The target is a spore germination protein, with the sequence: MITKKATSVIYPRLRVFSEENFRGLRRTLRGNLGIADIDSVLTGIESLRFFSTNPNATLVLFDRSAFRDNFVILRGNRSIRELDDFLRRGDVESLISSNQRLTPAQVRTIQRTGSLPSGYRLI

The starting binder is a nanobody, numbered sequentially along its chain: EVQLVESGGGVVQPGGSLRLSCAASGFTFRDYLMEWVRQAPGKGPEWVSSIGFTGRSTLYADSVKGRFTISRDNSKNTLYLQMNSLRPEDTALYYCARGDGWDIGGLDGSGGYSSQGTLVTVSS

Backbone model:
């Protein structure tokens, strides 16, 4: 007898950690979304694991809140033990997690308009 | 005036190791992400690895994870790639690139010059 609750897996699966090396407080986020202010989800993030079955899945990290300023784009499955080393200011302040490819031009459009693509949750 | 000069390539048997170096000049090395890219004969360029500003964060292509280690020494303006457990399919011209910061592994060539590369040949 199968009775499986919401067994569908929603991608991407983004696990963020408050400390380096996947330690500290953890939050798991799923699906297409943006976090305009990391502190609303976790007091800072220092490491993460990003997973999807789609190799074009895209994670964008910003060094200012509301998707502003410098960003870095990562594609495919990633485990990052220290996030600060990829951004000029050193802290991730906002991010976008997408199960679809996002290009640098699309990211710059999001920065300019302040709007995520249709169907993305703003957190 | 940006210059990137690779060295350390050579011929090695399968299972062997090599350490590549990339000497950088003409820019403030510590302010840039750095990458290794390789190009096998008859193929397009393939991203291998990237490293953050201080060297604490690294990323690898799946084909090299667990075998290659990227590192940097900002006091010497030098990028390294330690390659262990080499396979024939690792045979390629390896070159370093200065990352543009926004599309890690994008292979867009916008970060700086590498005019030569260093050849790695893995064959018995």
């Amino acid at each position: 007898m199968i009775t499986k609750k919401a067994t569908s897996v929603i991608y991407p699966r983004l696990r963020v950690f408050s400390e380096e090396n996947f330690r500290g407080l953890r939050r798991t986020l799923r699906g297409n979304l943006g976090i305009a202010d990391i502190d609303s989800v976790l007091t800072g993030i220092e490491s993460l694991r990003f997973f999807s079955t789609n190799p074009n899945a895209t994670l964008v990290l910003f060094d200012r809140s509301a998707f502003r300023d410098n960003f870095v784009i990562l594609r495919g499955n990633r485990s990052i033990r220290e996030l600060d080393d990829f951004l000029r200011r050193g802290d991730v302040e906002s991010l976008i997690s997408s199960n679809q490819r996002l290009t640098p031009a699309q990211v710059r459009t999001i920065q300019r308009t302040g709007s995520l693509p249709s169907g993305y949750r703003l957190i | 005036e940006v210059q990137l000069v690779e060295s350390g390539g050579g011929v090695v048997q399968p299972g062997g190791s090599l350490r590549l170096s990339c000497a950088a000049s003409g820019f403030t090395f510590r302010d840039y992400l750095m990458e290794w890219v390789r190009q096998a004969p008859g193929k397009g360029p393939e991203w291998v690895s990237s490293i953050g500003f201080t060297g604490r964060s690294t990323l690898y292509a799946d084909s090299v994870k667990g075998r290659f280690t990227i590192s940097r020494d900002n006091s010497k303006n030098t990028l390294y790639l330690q390659m262990n457990s080499l396979r024939p399919e690792d045979t390629a011209l390896y070159y370093c690139a200065r990352g543009d910061g926004w599309d890690i592994g994008g292979l867009d060539g916008s970060g700086g010059y590498s005019s030569q590369g260093t050849l790695v040949t893995v064959s018995s």

All structures and changes in binding described here come from computation, not from experiment.

The first candidate makes two substitutions in the binder, F53I and G101P, and predicted affinity falls. In the starting design, F53 in the CDR2 loop rests against target L87 and R88 while its backbone hydrogen-bonds to target D85. Binder G101 only grazes target F71 and V72. The candidate cannot be placed reliably on the target, so its contacts are unknown. Isoleucine branches close to the backbone and proline restricts it, and either could be responsible. The starting design remains the current lead.

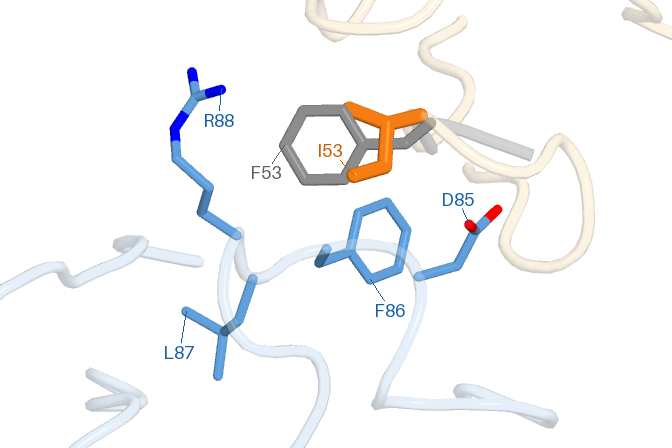
F53I laid onto the earlier pose, with the old side chain in gray, the new one in orange and target D85, F86, L87 and R88 in blue. These views use one predicted model apiece and draw its polar contacts as dashes; the text goes by what most predictions agree on, which may be fewer bonds.

With G99N, the modelled interface improves. Neither glycine nor asparagine holds a steady contact with the target here, although binder L59 gains packing against target R78 elsewhere. The local contacts do not explain the gain, which may come from an effect on loop shape. N99 is carried forward.

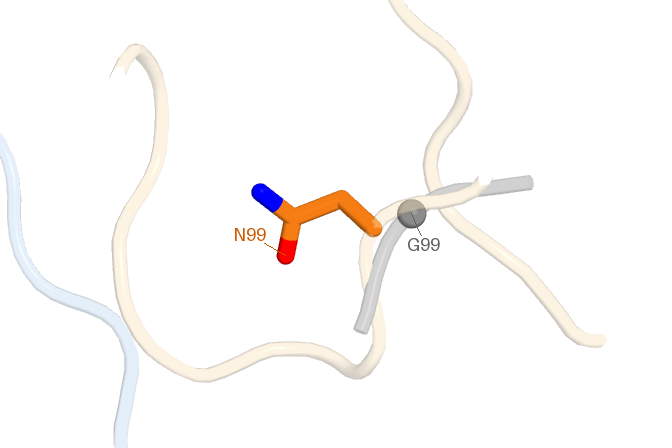
G99N, with no target residue near enough to be drawn.

The next candidate combines F53E with D103E, and the modelled interface deteriorates. Binder F53 lies against target D85, F86, L87 and R88, whereas E53 keeps the backbone hydrogen bonds but packs only against R88. Binder E103 preserves the aspartate's contact with target I73 and its salt bridge to target R75, and adds packing on R75. Binder Y32 also meets target R88. Lost packing and a negative charge near D85 make position 53 the likelier cause, though the pair does not isolate it. Neither substitution is kept.

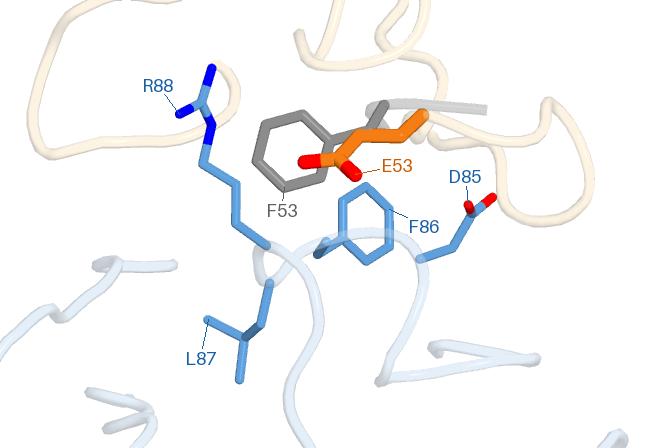
F53E beside target D85, F86, L87 and R88.

D103L comes next, and predicted affinity rises. The binder gives up its salt bridge to target R75, and the leucine instead packs against both I73 and R75 of the target. Arginine has a nonpolar stem beneath its charged tip, and covering that stem and the nearby isoleucine may be worth more than the charge pair. This candidate becomes the current lead.

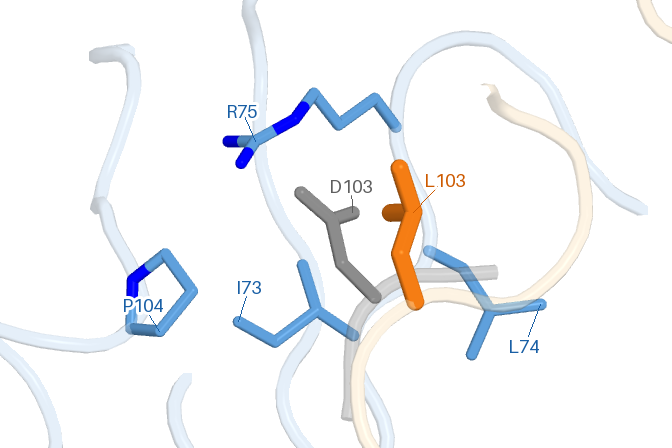
D103L beside target I73, L74, R75 and P104.

G52A adds a single methyl group to CDR2, and predicted affinity falls sharply. Binder G52 only brushes target D85 and F86, and the alanine candidate has no dependable binding pose. A residue with little contact can still matter: glycine probably leaves room for the loop to approach D85, or allows a backbone shape that alanine disfavors. G52 stays.

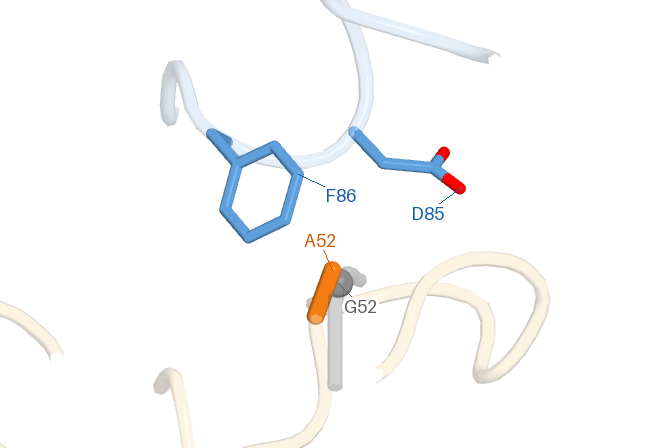
G52A next to target D85 and F86.

When F53L is made in the current lead, the modelled interface deteriorates. Leucine retains the backbone hydrogen bonds to target D85 and the packing on target R88, but loses the ring's packing against D85, F86 and L87. In this pose, the smaller side chain appears to cover too little of the patch, and the candidate is set aside.

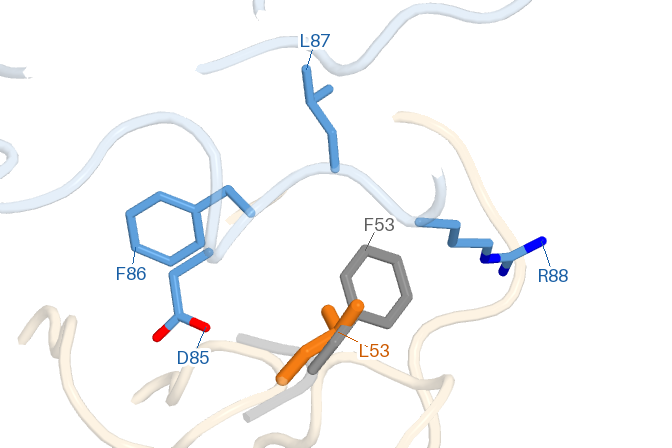
F53L with target D85, F86, L87 and R88.

L103F leaves predicted affinity essentially unchanged. Like leucine, the phenylalanine lies against target I73 and R75, and it also reaches target P104. Meanwhile, binder W47 loses its contact with target R78. The gain and loss may offset each other, and the current lead keeps L103.

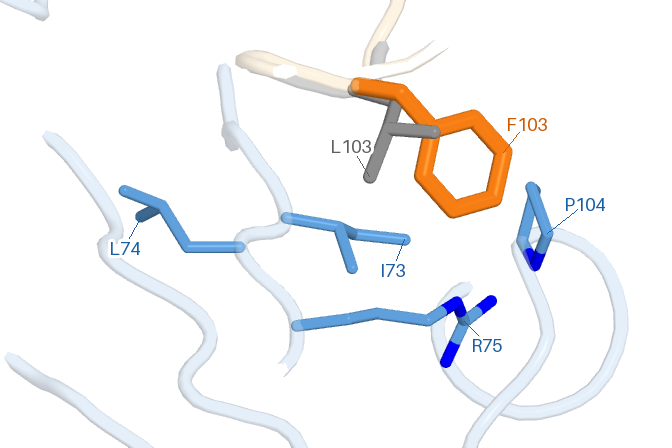
L103F with target I73, L74, R75 and P104.

G101P is now tried alone, and the modelled interface deteriorates severely. Binder G101 has no lasting target contact in the current lead, yet proline leaves the binder without a reliable placement. Its ring may force an unsuitable bend just ahead of binder residues 102 to 104, which lie along the target strand containing I73. The glycine is retained.

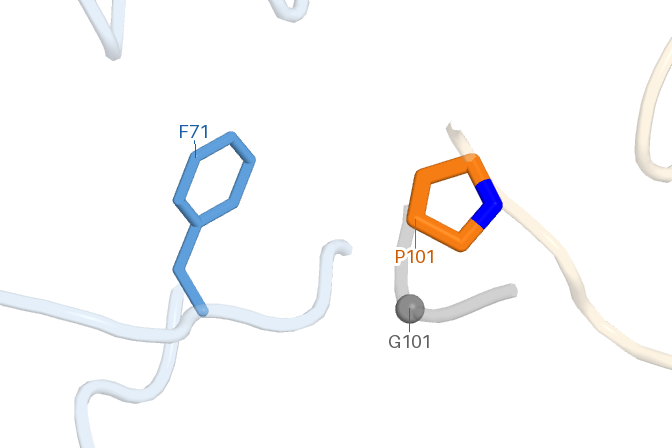
G101P laid onto the earlier pose, near target F71.

Pairing S57N with L103D makes predicted affinity fall steeply. Binder S57 hydrogen-bonds to the backbone of target E82 and fits against target D85 and F86, while L103 covers target I73 and R75. The candidate's pose is too uncertain for a comparison of contacts. L103D undoes an earlier gain, and asparagine may fit poorly in the serine's place, but their shares of the loss cannot be separated. Both are discarded.

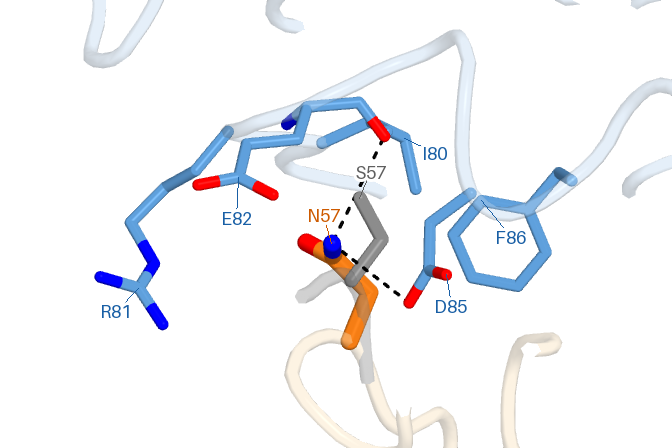
S57N among target I80, R81, E82, D85 and F86.

Another candidate carries G52L and G101M, and the modelled interface deteriorates greatly. Both glycines have little or no target contact, with G52 just skimming target D85 and F86, and no trustworthy pose emerges once they are replaced. The result fits the earlier suggestions that these positions need space or backbone freedom, although either substitution could account for it. The current lead stands.

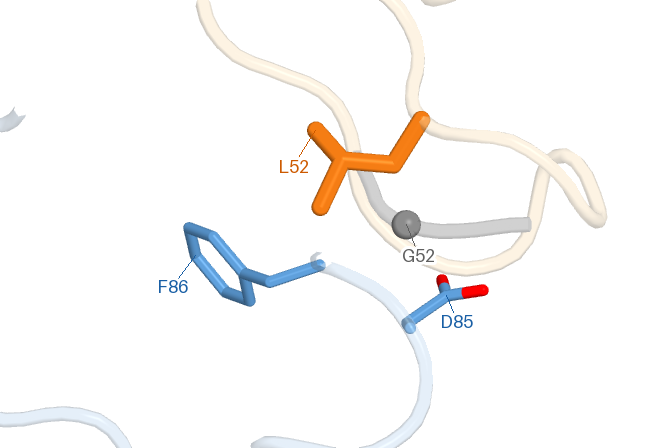
G52L next to target D85 and F86.

With I104P, predicted affinity falls. Binder I104 packs against target V72, L74 and F86 and forms a backbone hydrogen bond with target I73. Proline, which has no backbone NH to donate, keeps none of these contacts. The binder shifts, so that its W102 loses contact with target F71 and I73 and its S57 loses the bond to target E82. New contacts from binder N99 to target V72 and I73, and from binder D31 to target R88, apparently do not compensate. I104 is kept.

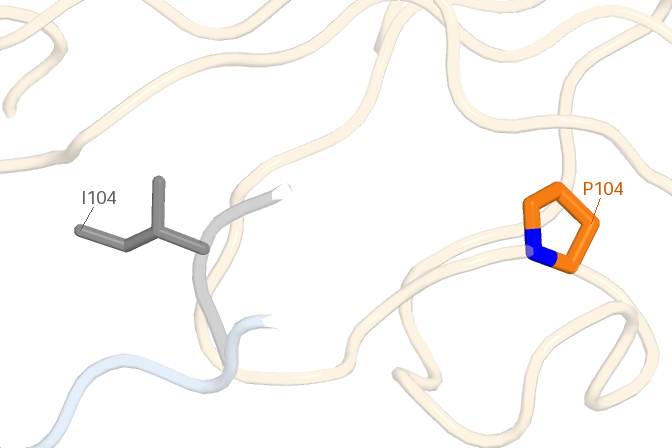
I104P with the old binder laid onto the new pose and no target residue close enough to be drawn.

S57G and W102F together shrink two side chains, and the modelled interface improves. Binder G57 keeps a backbone hydrogen bond to target D85 but gives up the serine's packing and its bond to target E82. Binder F102 still meets target F71 and pairs with the backbone of I73, but lacks the tryptophan's reach to target P104 and R108. Binder F53 also stops packing on target D85. These losses do not explain the improvement, and neither substitution can be credited alone. Both enter the current lead.

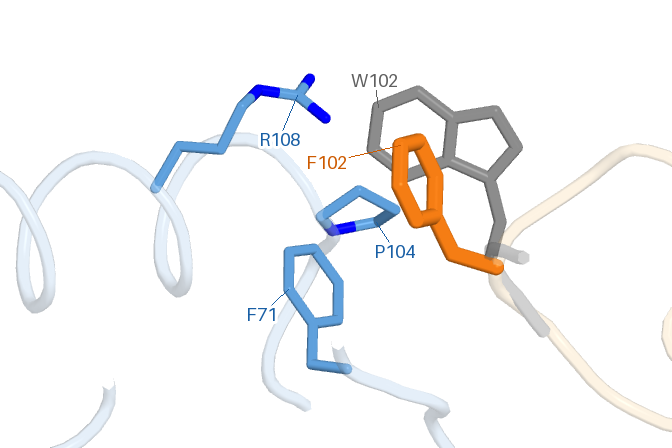
W102F with target F71, P104 and R108.

The following candidate introduces L33P and G57R, and predicted affinity falls a long way. In the current lead, L33 in CDR1 touches target F86, and the backbone of G57 bonds to target D85. The candidate gives no credible pose from which to read new contacts. Proline could distort the binder's backbone, or arginine could be hard to accommodate, and this pair cannot distinguish the two. The current lead is unchanged.

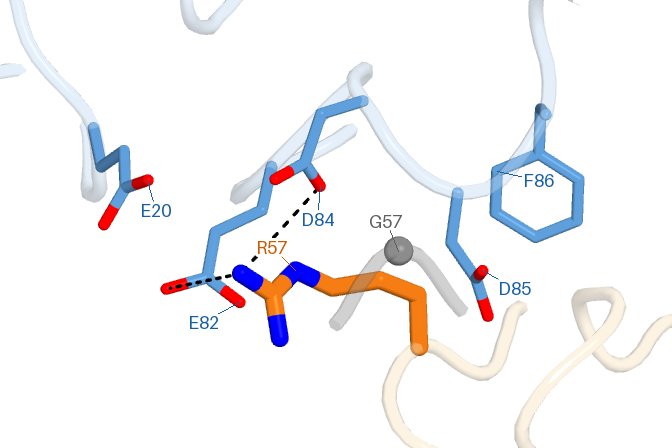
G57R among target E20, E82, D84, D85 and F86.

G57R is then paired with F53L, and predicted affinity rises. Where glycine offered only a backbone bond, binder R57 forms salt bridges with target E82 and D84 and packs against E82, D85 and F86. Binder L53 keeps the backbone bonds to target D85 and the packing on F86 and R88, trading contact with L87 for packing on D85. The pose shifts as well: binder D31 exchanges a backbone hydrogen bond for a salt bridge with target R88, binder L33 reaches target V72, and binder R56 leaves target E20 and E82.

A positive side chain suits this acidic loop, and F53L alone was unfavorable in an earlier lead, so arginine plausibly drives the gain. It is never tested alone, however, and leucine may suit the shifted pose. The result also points toward L33P as the problem in the previous candidate. L53 and R57 are both carried forward.

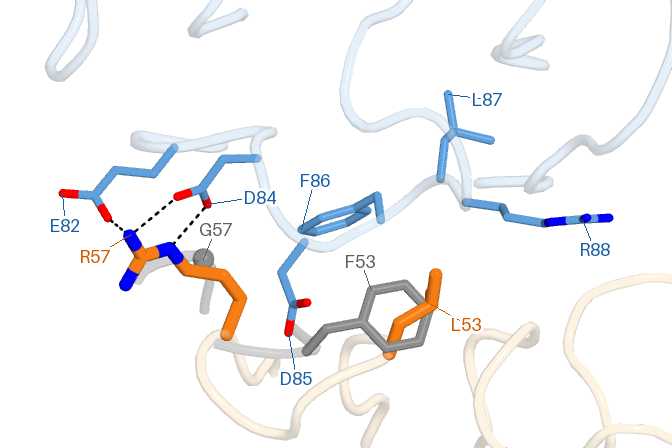
F53L and G57R with target E82, D84, D85, F86, L87 and R88.

On making N99V, the modelled interface deteriorates sharply. In the current lead's shifted pose, binder N99 packs against target V72 and I73 and hydrogen-bonds to the I73 backbone. Valine has no polar side-chain group for such a bond and makes no stable contact. The binder moves again, and its D100 loses packing on target F71 and a backbone bond to target R108. Although binder R98 no longer sits near the like charge of R108, that relief seems small beside the loss of what is probably an anchor for the loop. N99 stays.

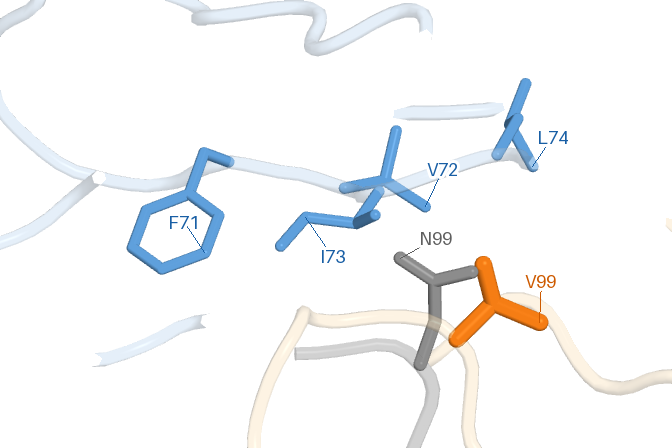
N99V beside target F71, V72, I73 and L74.

D31Y and L33P alter CDR1 together, and predicted affinity falls heavily. Binder D31 forms a salt bridge with target R88, and L33 lies against target V72 and F86. The candidate has no well-defined pose. Tyrosine removes the complementary charge, and proline may disrupt both packing and backbone shape. Both candidates containing L33P fare very poorly, which casts suspicion on it without isolating it. Neither substitution is adopted.

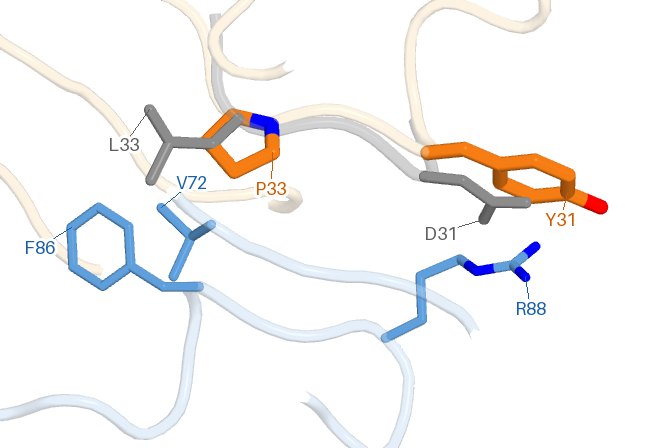
L33P and D31Y with target V72, F86 and R88.

The best design overall carries F53L, S57R, G99N, W102F and D103L. Its modelled interface is confidently placed and greatly improved over the start. Its sequence is: EVQLVESGGGVVQPGGSLRLSCAASGFTFRDYLMEWVRQAPGKGPEWVSSIGLTGRRTLYADSVKGRFTISRDNSKNTLYLQMNSLRPEDTALYYCARNDGFLIGGLDGSGGYSSQGTLVTVSS

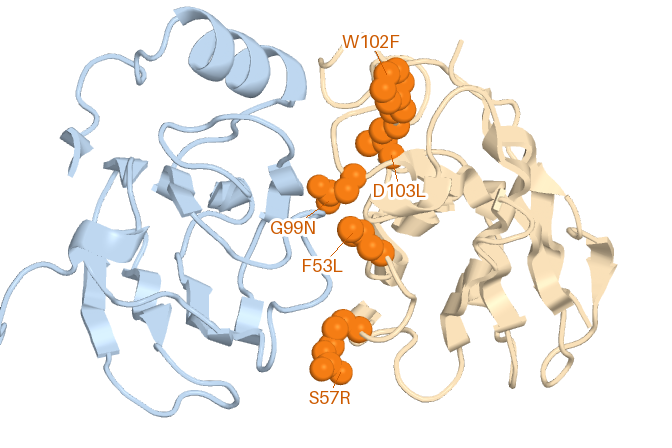
The final complex, with the target in pale blue, the binder in pale orange and the side chains that differ from the start as orange spheres.

The predictions favor a binder that meets the target's acidic loop at E82, D84 and D85 with hydrogen bonds and positive charge. Binder residues 53 to 56 hold D85 through their backbones, while R56 and R57 supply salt bridges. Hydrophobic side chains at binder positions 33, 53 and 59 cover target F86, with leucine at 53 favored only in the company of R57. On the flanks, the acidic binder D31 pairs with target R88, and binder W47 rests against target R78.

Along the target strand from F71 to R75, the preferences depend on the pose. The earlier pose favors a nonpolar side chain over aspartate at binder position 103, and isoleucine over proline at 104. In the final pose, residues 102 to 104 are no longer among the steady contacts. Instead, binder N99 bonds to the backbone of target I73, and binder D100 pairs with target R108. The predictions favor keeping that asparagine and the glycines at binder positions 52 and 101, and they argue against valine at 99, proline at 101 or 104 and, less certainly, proline at 33.